Researcher: The target is a PqqD family protein from Streptomyces.

Target sequence: MRSENGLETQVLPDGKVDFFLPRTGLRHRCGPTGTLMWIVLQRQDWQPERAAEVLAEQWGIASESLRPEVDAWVSHFHNEGLVRRCSA

Starting antibody Fv, numbered sequentially along each chain: VH: EVQLVQSGAEVKKPGESLKISCKGSGYTFTDYPIGWVRQMPGKGLEWMGDIDLKINMITYSEKFKVQVTISADKSISTAYLQWSSLKASDTAMYYCARIFHDKSDIFSLRFDYWGQGTLVTVSS VL: DIVMTQTPLSLSVTPGQPASISCRSSQSTSEGLDPSSLHWYLQKPGQSPQLLIYKTSNRASGVPDRFSGSGSGTDFTLKISRVEAEDVGVYYCSQSSIISTTFGQGTKVEIK

Modelled complex:
């Protein structure tokens, strides 16, 4: 997975995130949890197991308990047209 | 060696536009976000916002969100801070700084290298 | 909105004497201040700021071991074991989150 080419992302002061894709006119907004997931997933190269581990360490809980939520956010971002599958 | 070189001092009048620049060298420019920090005369540091070209994300502080535009041109390793209409209260030193973070520590963001600053003077 | 409060705002020190600067976060939310989010910067007269201490207690490259940082929760301290003339300037603590950064108001350190 990677973000759509040309996708613009703006984090708002209240912790929300705005997405805009000029190519298609796509606009989407997530709450603070979506902002966190977007940032962590991108920094972990869209590897959901790595993202869950980073979040788990931050919250002091088992990473396997977070993995379903991380996977759900990856699916949400994909379904909204914000991310695409990487081709080799 | 990592260097951030900013554009030169500016003297402007209220209502004029301005775009100042920050050119990074000595590292892969897109691997590290660039932040902008204001220092008003005789005052402390204020974070204005940052741009992360690797994840194509811009973040603004509440105070500066409607006052400035942050942008970059990765083909020339340069970040920008821009005003559409300057005010006398925009008189300040403006720094760019490179942001480092540990990949496994989501709260470790810090400014590890700083530009020399761009003094902006806005007077009627 | 997080506020970082530094104490004192100004410090005048005899060379060779210790100095101590306190930084307190106003944060009382469930997000709590993580020690990894707390950093210190020094701005020497006429210079850009420079990273001094990161993640509460780690010295940045080239920073002498007379500088040390400590703290947890909302209370953090920067110590200089023996102040030298080159240590004059303004010291800033900062707190970073994943999306923002807040600086303290600064502590000016001068030599008597």

Modeller: All structures and outcomes here are predictions rather than measurements, and real binding may differ.

Researcher: With H: and L: marking the antibody's heavy and light chains, and target residues unprefixed, the first round is H:I55L in CDR-H2. What happens?

Modeller: Predicted affinity is about the same, so the start remains the running best. H:I55 rests against Q42 and hydrogen-bonds to it through its own backbone. Leucine loses that bond but reaches I39 as well as Q42, which may be an even trade.

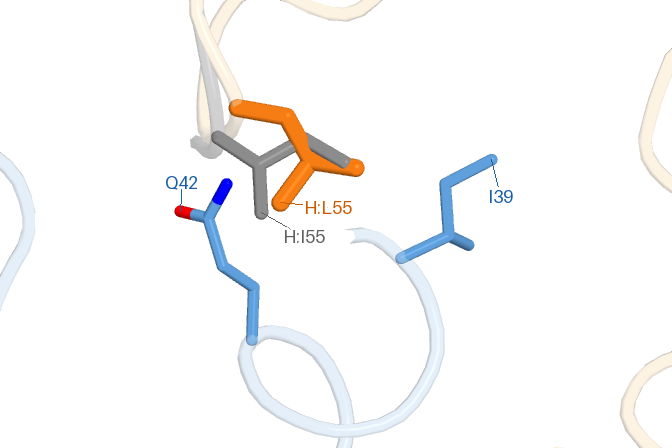
H:I55L with I39 and Q42, showing the old side chain in gray, the new one in orange and target residues in blue. Each close-up shows one of several predicted models, with close polar atoms joined by dashes; the text counts only contacts that most of the models share.

Researcher: What about H:S104W/H:F107L, both in CDR-H3?

Modeller: The modelled interaction gets far weaker, and the pair is dropped. Beforehand, H:S104 grazes Q44, V54 and E57, while H:F107 lies against Q58. The variant cannot be placed reliably on the target, so its contacts are unknown. Tryptophan may be too bulky, or leucine a poor substitute for the ring, but the effects cannot be separated.

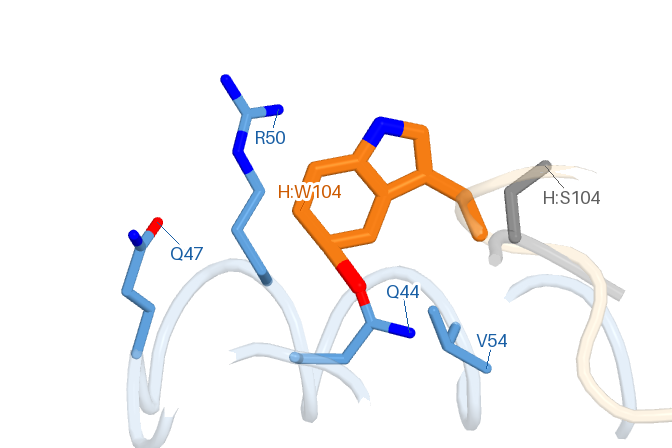
H:S104W with target residues Q44, Q47, R50 and V54.

Researcher: How does H:H101D fare in the same loop?

Modeller: It is predicted to bind more weakly and is set aside. The histidine sits against R43, on a target helix. Aspartate might seem a natural partner for arginine, but there is no dependable pose to show a salt bridge. Losing the ring's flat surface may matter more than gaining a charge.

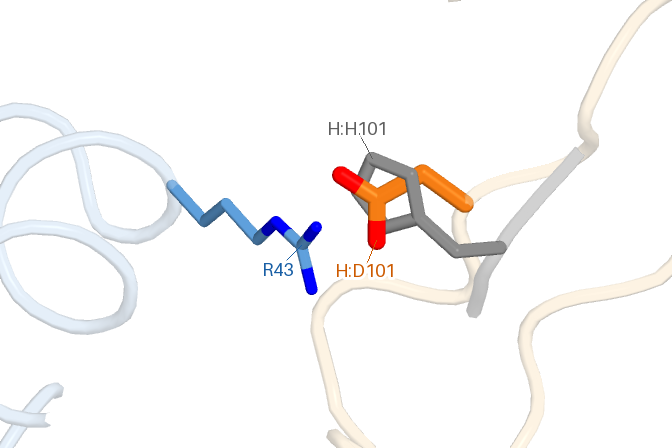
H:H101D with the target's R43.

Researcher: And H:L109V/L:N58T, in CDR-H3 and CDR-L2?

Modeller: Predicted affinity holds steady, and neither mutation is kept. H:L109 only brushes R43, and valine has no consistent contact. Position L:58 has none before or after, so there is probably little to gain or lose.

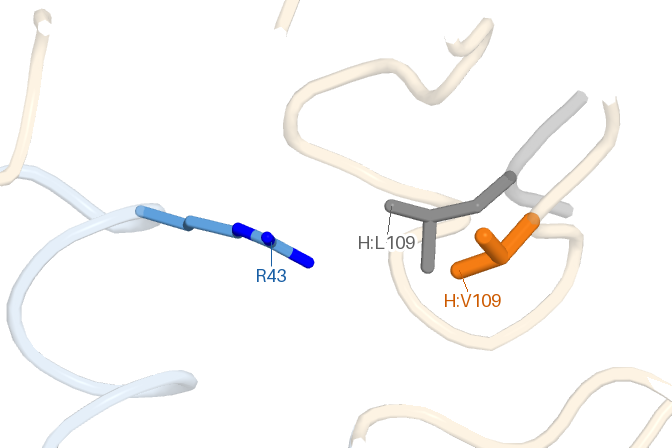
H:L109V with the target's R43.

Researcher: What does H:S104T do in CDR-H3?

Modeller: The complex is predicted to be about as stable, so serine stays. Threonine, with its extra methyl group, turns a glancing touch on V54 into packing, but H:I106 loses its own contact with V54. One residue seems simply to take over from another.

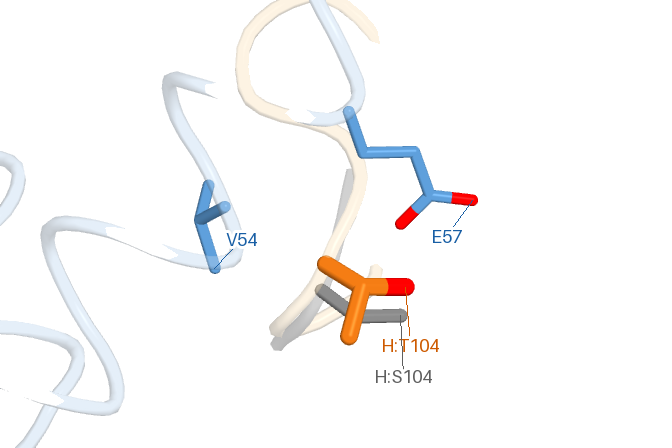
H:S104T with target residues V54 and E57.

Researcher: This round is H:H101F, also in CDR-H3.

Modeller: Predicted affinity rises, and this becomes the running best. Phenylalanine lies against R43 just as histidine does, so the gain involves no new partner. A plausible reason is that a benzene ring offers arginine a better face for a cation–π interaction, which also fits aspartate's poor showing.

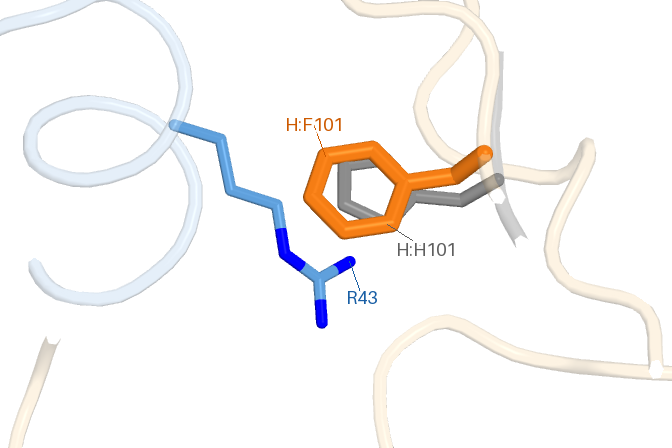
H:H101F with the target's R43.

Researcher: With H:F101 carried forward, what comes of H:D105T in that loop?

Modeller: The modelled interaction is essentially unchanged, and the mutation is left behind. Neither side chain makes lasting contact with the target, so this negative charge appears to matter little.

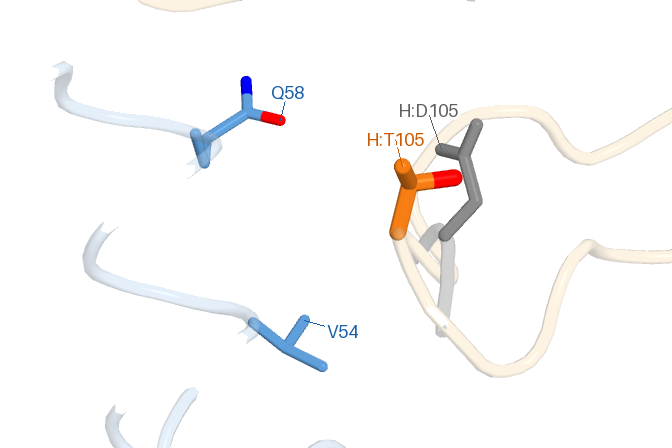
H:D105T with target residues V54 and Q58.

Researcher: Over in CDR-L1, what about L:D34S?

Modeller: By the model, it is about as likely to bind, and the running best stands. Aspartate skims Q58, whereas serine skims L36. Elsewhere, L:L33 settles against L36 and the backbone of H:I106 hydrogen-bonds to R43, yet these additions bring no clear benefit.

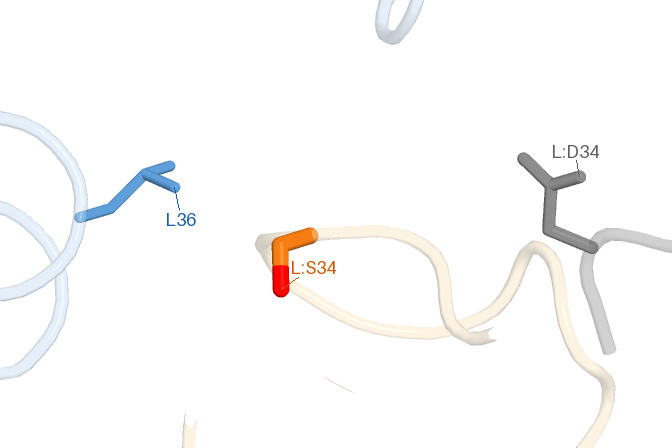
L:D34S with the target's L36, the old binder overlaid on the new pose.

Researcher: And L:D34F at the same position?

Modeller: That is predicted to bind far more tightly and becomes the running best. Where aspartate hardly reaches Q58, phenylalanine nestles against G15 in a target loop and P32, T35 and L36 on a helix. L:L33 also gains L36, but it does so with serine too, without benefit. The likely cause is therefore the large ring covering a mostly nonpolar patch.

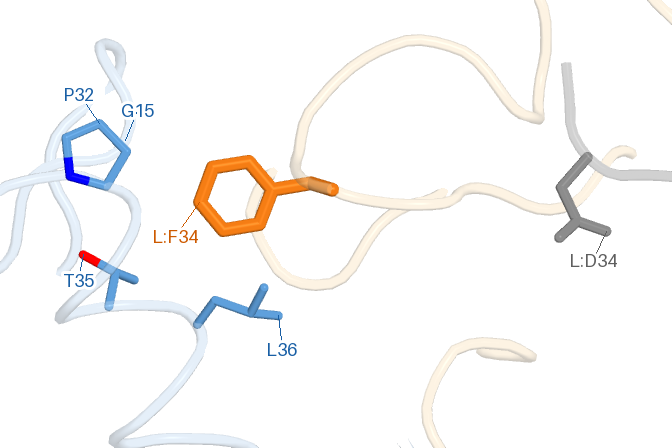
L:D34F with target residues G15, P32, T35 and L36, the old binder overlaid on the new pose.

Researcher: Building on H:F101 and L:F34, how does H:M57L in CDR-H2 do?

Modeller: It is predicted to destabilize the complex, so methionine stays. Both side chains touch T9 and V11 on a target strand and I39 on a helix, so the contacts don't explain the loss. Perhaps flexible, unbranched methionine fits between strand and helix more comfortably.

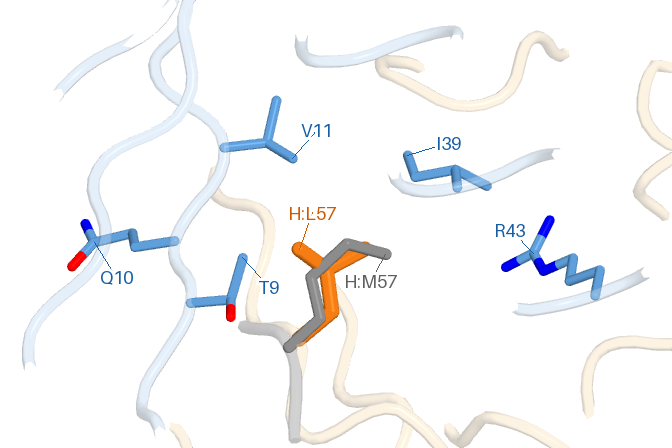
H:M57L with target residues T9, Q10, V11, I39 and R43.

Researcher: What follows from H:F107M in CDR-H3?

Modeller: Predicted affinity stays level, and phenylalanine is retained. In the running best, the ring meets L36 and Q58, while methionine keeps only Q58. H:I106 trades V40 and V54 for Q58, and L:L33 loses L36. Meanwhile H:K103 gains packing against R43 and a bond from its backbone to Q44, which may offset the losses.

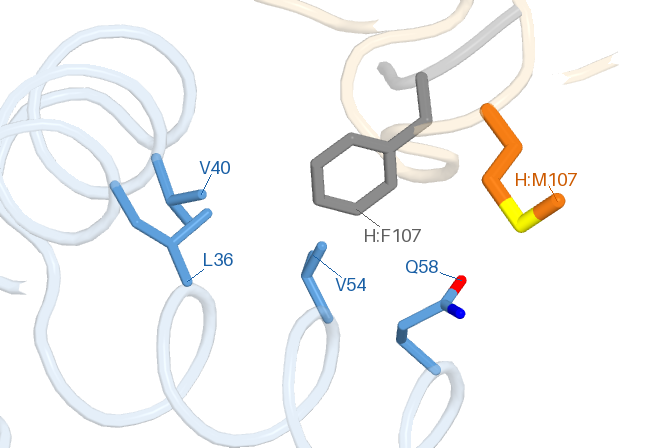
H:F107M with target residues L36, V40, V54 and Q58.

Researcher: How about L:I99Q in CDR-L3?

Modeller: Predicted affinity falls sharply, so isoleucine stays. It rests on V11, whereas glutamine gives that up for a hydrogen bond to the backbone of P13. L:L33 also loses L36. A polar group must shed water to form such a bond, which probably makes it poor compensation for lost hydrophobic packing.

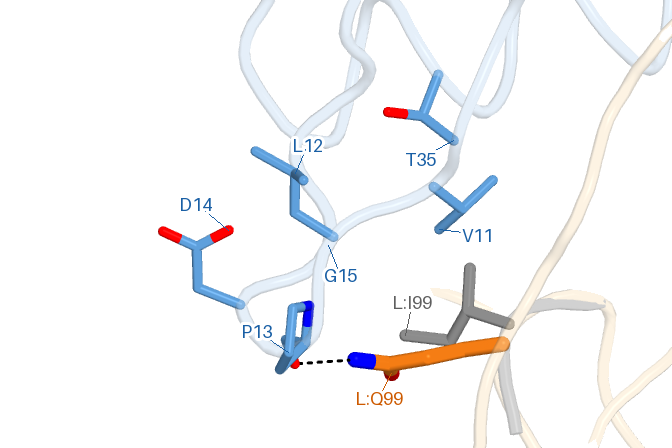
L:I99Q with target residues V11, L12, P13, D14, G15 and T35.

Researcher: What is the result of H:N56Y in CDR-H2?

Modeller: The variant is less likely to bind, by the model, and is not kept. Asparagine's side chain hydrogen-bonds to the backbone of L7, in a target loop. Tyrosine preserves the main-chain bonding to T9 but loses the link to L7. A new bond from the H:K103 backbone to Q44 apparently cannot make up for the short amide.

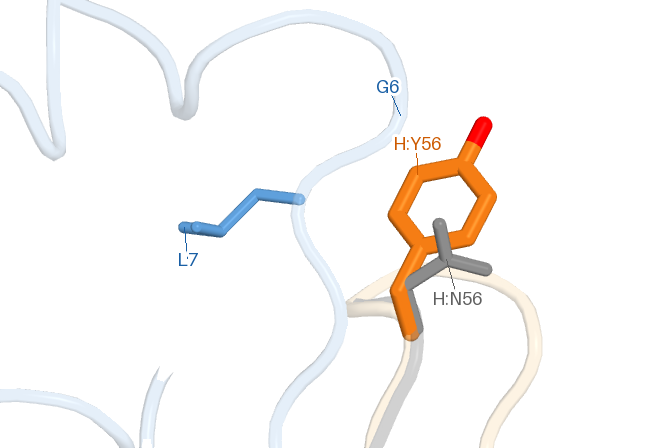
H:N56Y with target residues G6 and L7.

Researcher: Back in CDR-L1, what does L:F34H do?

Modeller: The modelled interaction gets weaker, and L:F34 remains. Histidine still touches P32 and L36 and adds a hydrogen bond to the P32 backbone, but it lets go of G15 and T35. Although L:I99 picks up G15, this patch seems to prefer a larger, less polar ring.

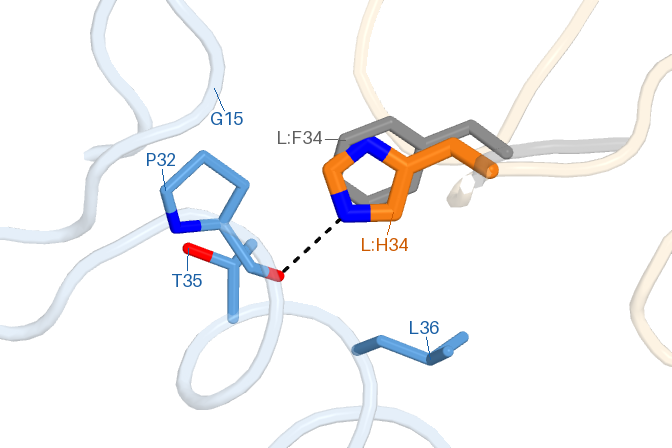
L:F34H with target residues G15, P32, T35 and L36.

Researcher: And H:F101Y in CDR-H3?

Modeller: It is predicted to bind about as tightly, leaving the running best as it is. Either ring lies against R43, suggesting that the aromatic face matters and the hydroxyl adds little.

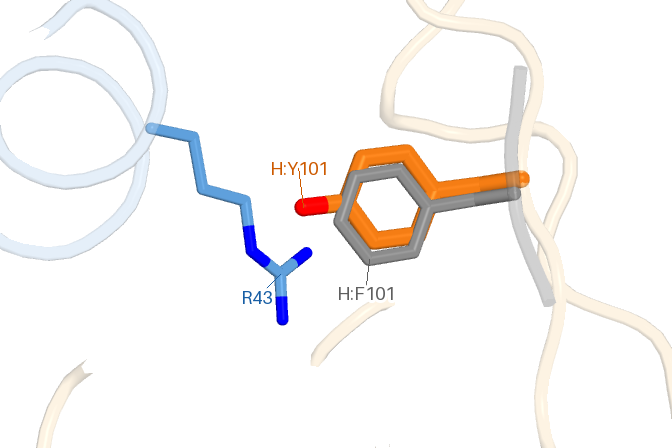
H:F101Y with the target's R43.

Researcher: What happens with H:L53M/L:I98F, in CDR-H2 and CDR-L3?

Modeller: The pair is predicted to stabilize the complex and joins the running best. Position H:53 has no persistent contact either way. L:F98 meets L36 and I39, as isoleucine does, but with a broader surface. H:F107 also shifts from L36 to V54, and L:I99 gains G15. Fuller packing by the ring is plausible, but neither mutation appears alone, so neither can take the credit.

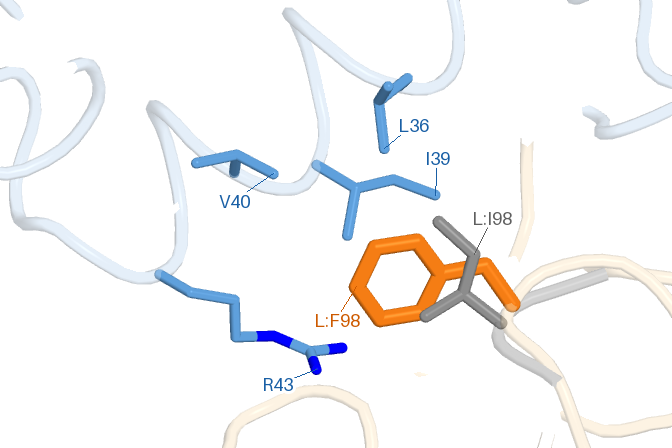
L:I98F with target residues L36, I39, V40 and R43.

Researcher: Which design is best overall?

Modeller: The one carrying H:L53M/H:H101F/L:D34F/L:I98F. It is predicted to bind far more tightly than the start, and its interface is modelled with confidence.

Final sequence: VH: EVQLVQSGAEVKKPGESLKISCKGSGYTFTDYPIGWVRQMPGKGLEWMGDIDMKINMITYSEKFKVQVTISADKSISTAYLQWSSLKASDTAMYYCARIFFDKSDIFSLRFDYWGQGTLVTVSS VL: DIVMTQTPLSLSVTPGQPASISCRSSQSTSEGLFPSSLHWYLQKPGQSPQLLIYKTSNRASGVPDRFSGSGSGTDFTLKISRVEAEDVGVYYCSQSSFISTTFGQGTKVEIK

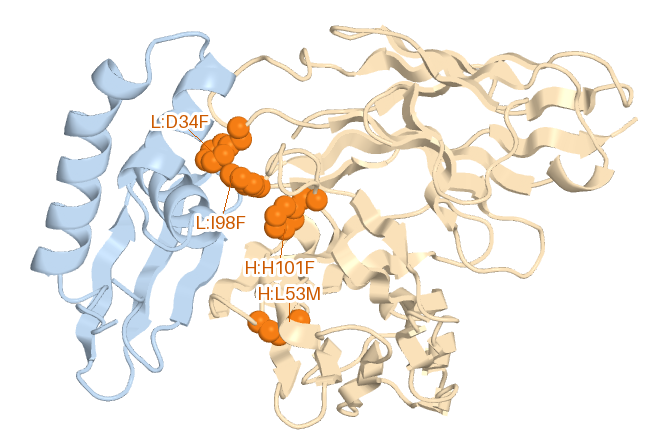
The whole final complex, with the target in pale blue, the binder in pale orange and side chains that differ from the start as orange spheres.

Researcher: So what does this target want from a binder?

Modeller: The predictions favor backbone pairing along its strand and nonpolar cover over its helices. At the strand, H:N56 and H:I58 supply the main-chain hydrogen bonds. The preferred side chains there are asparagine at H:56 to reach L7, methionine at H:57 against T9, V11 and I39, and hydrophobic isoleucine at L:99 on V11.

On the helices, they favor phenylalanine at L:34 over P32, T35, L36 and neighboring G15, and phenylalanine or tyrosine at H:101 against R43, which also forms a salt bridge with H:D52 in the final design. L:F98, favored together with H:M53, covers L36 and I39, while H:I106 and H:F107 between them cover V40, R43, V54 and Q58.

The predictions argue against trading nonpolar packing for a hydrogen bond at L:34 or L:99, and against aspartate at H:101, tyrosine at H:56, leucine at H:57 and the H:S104W/H:F107L pair. Modest changes at the fringe, at H:104, H:105 or H:109, are expected to make little difference.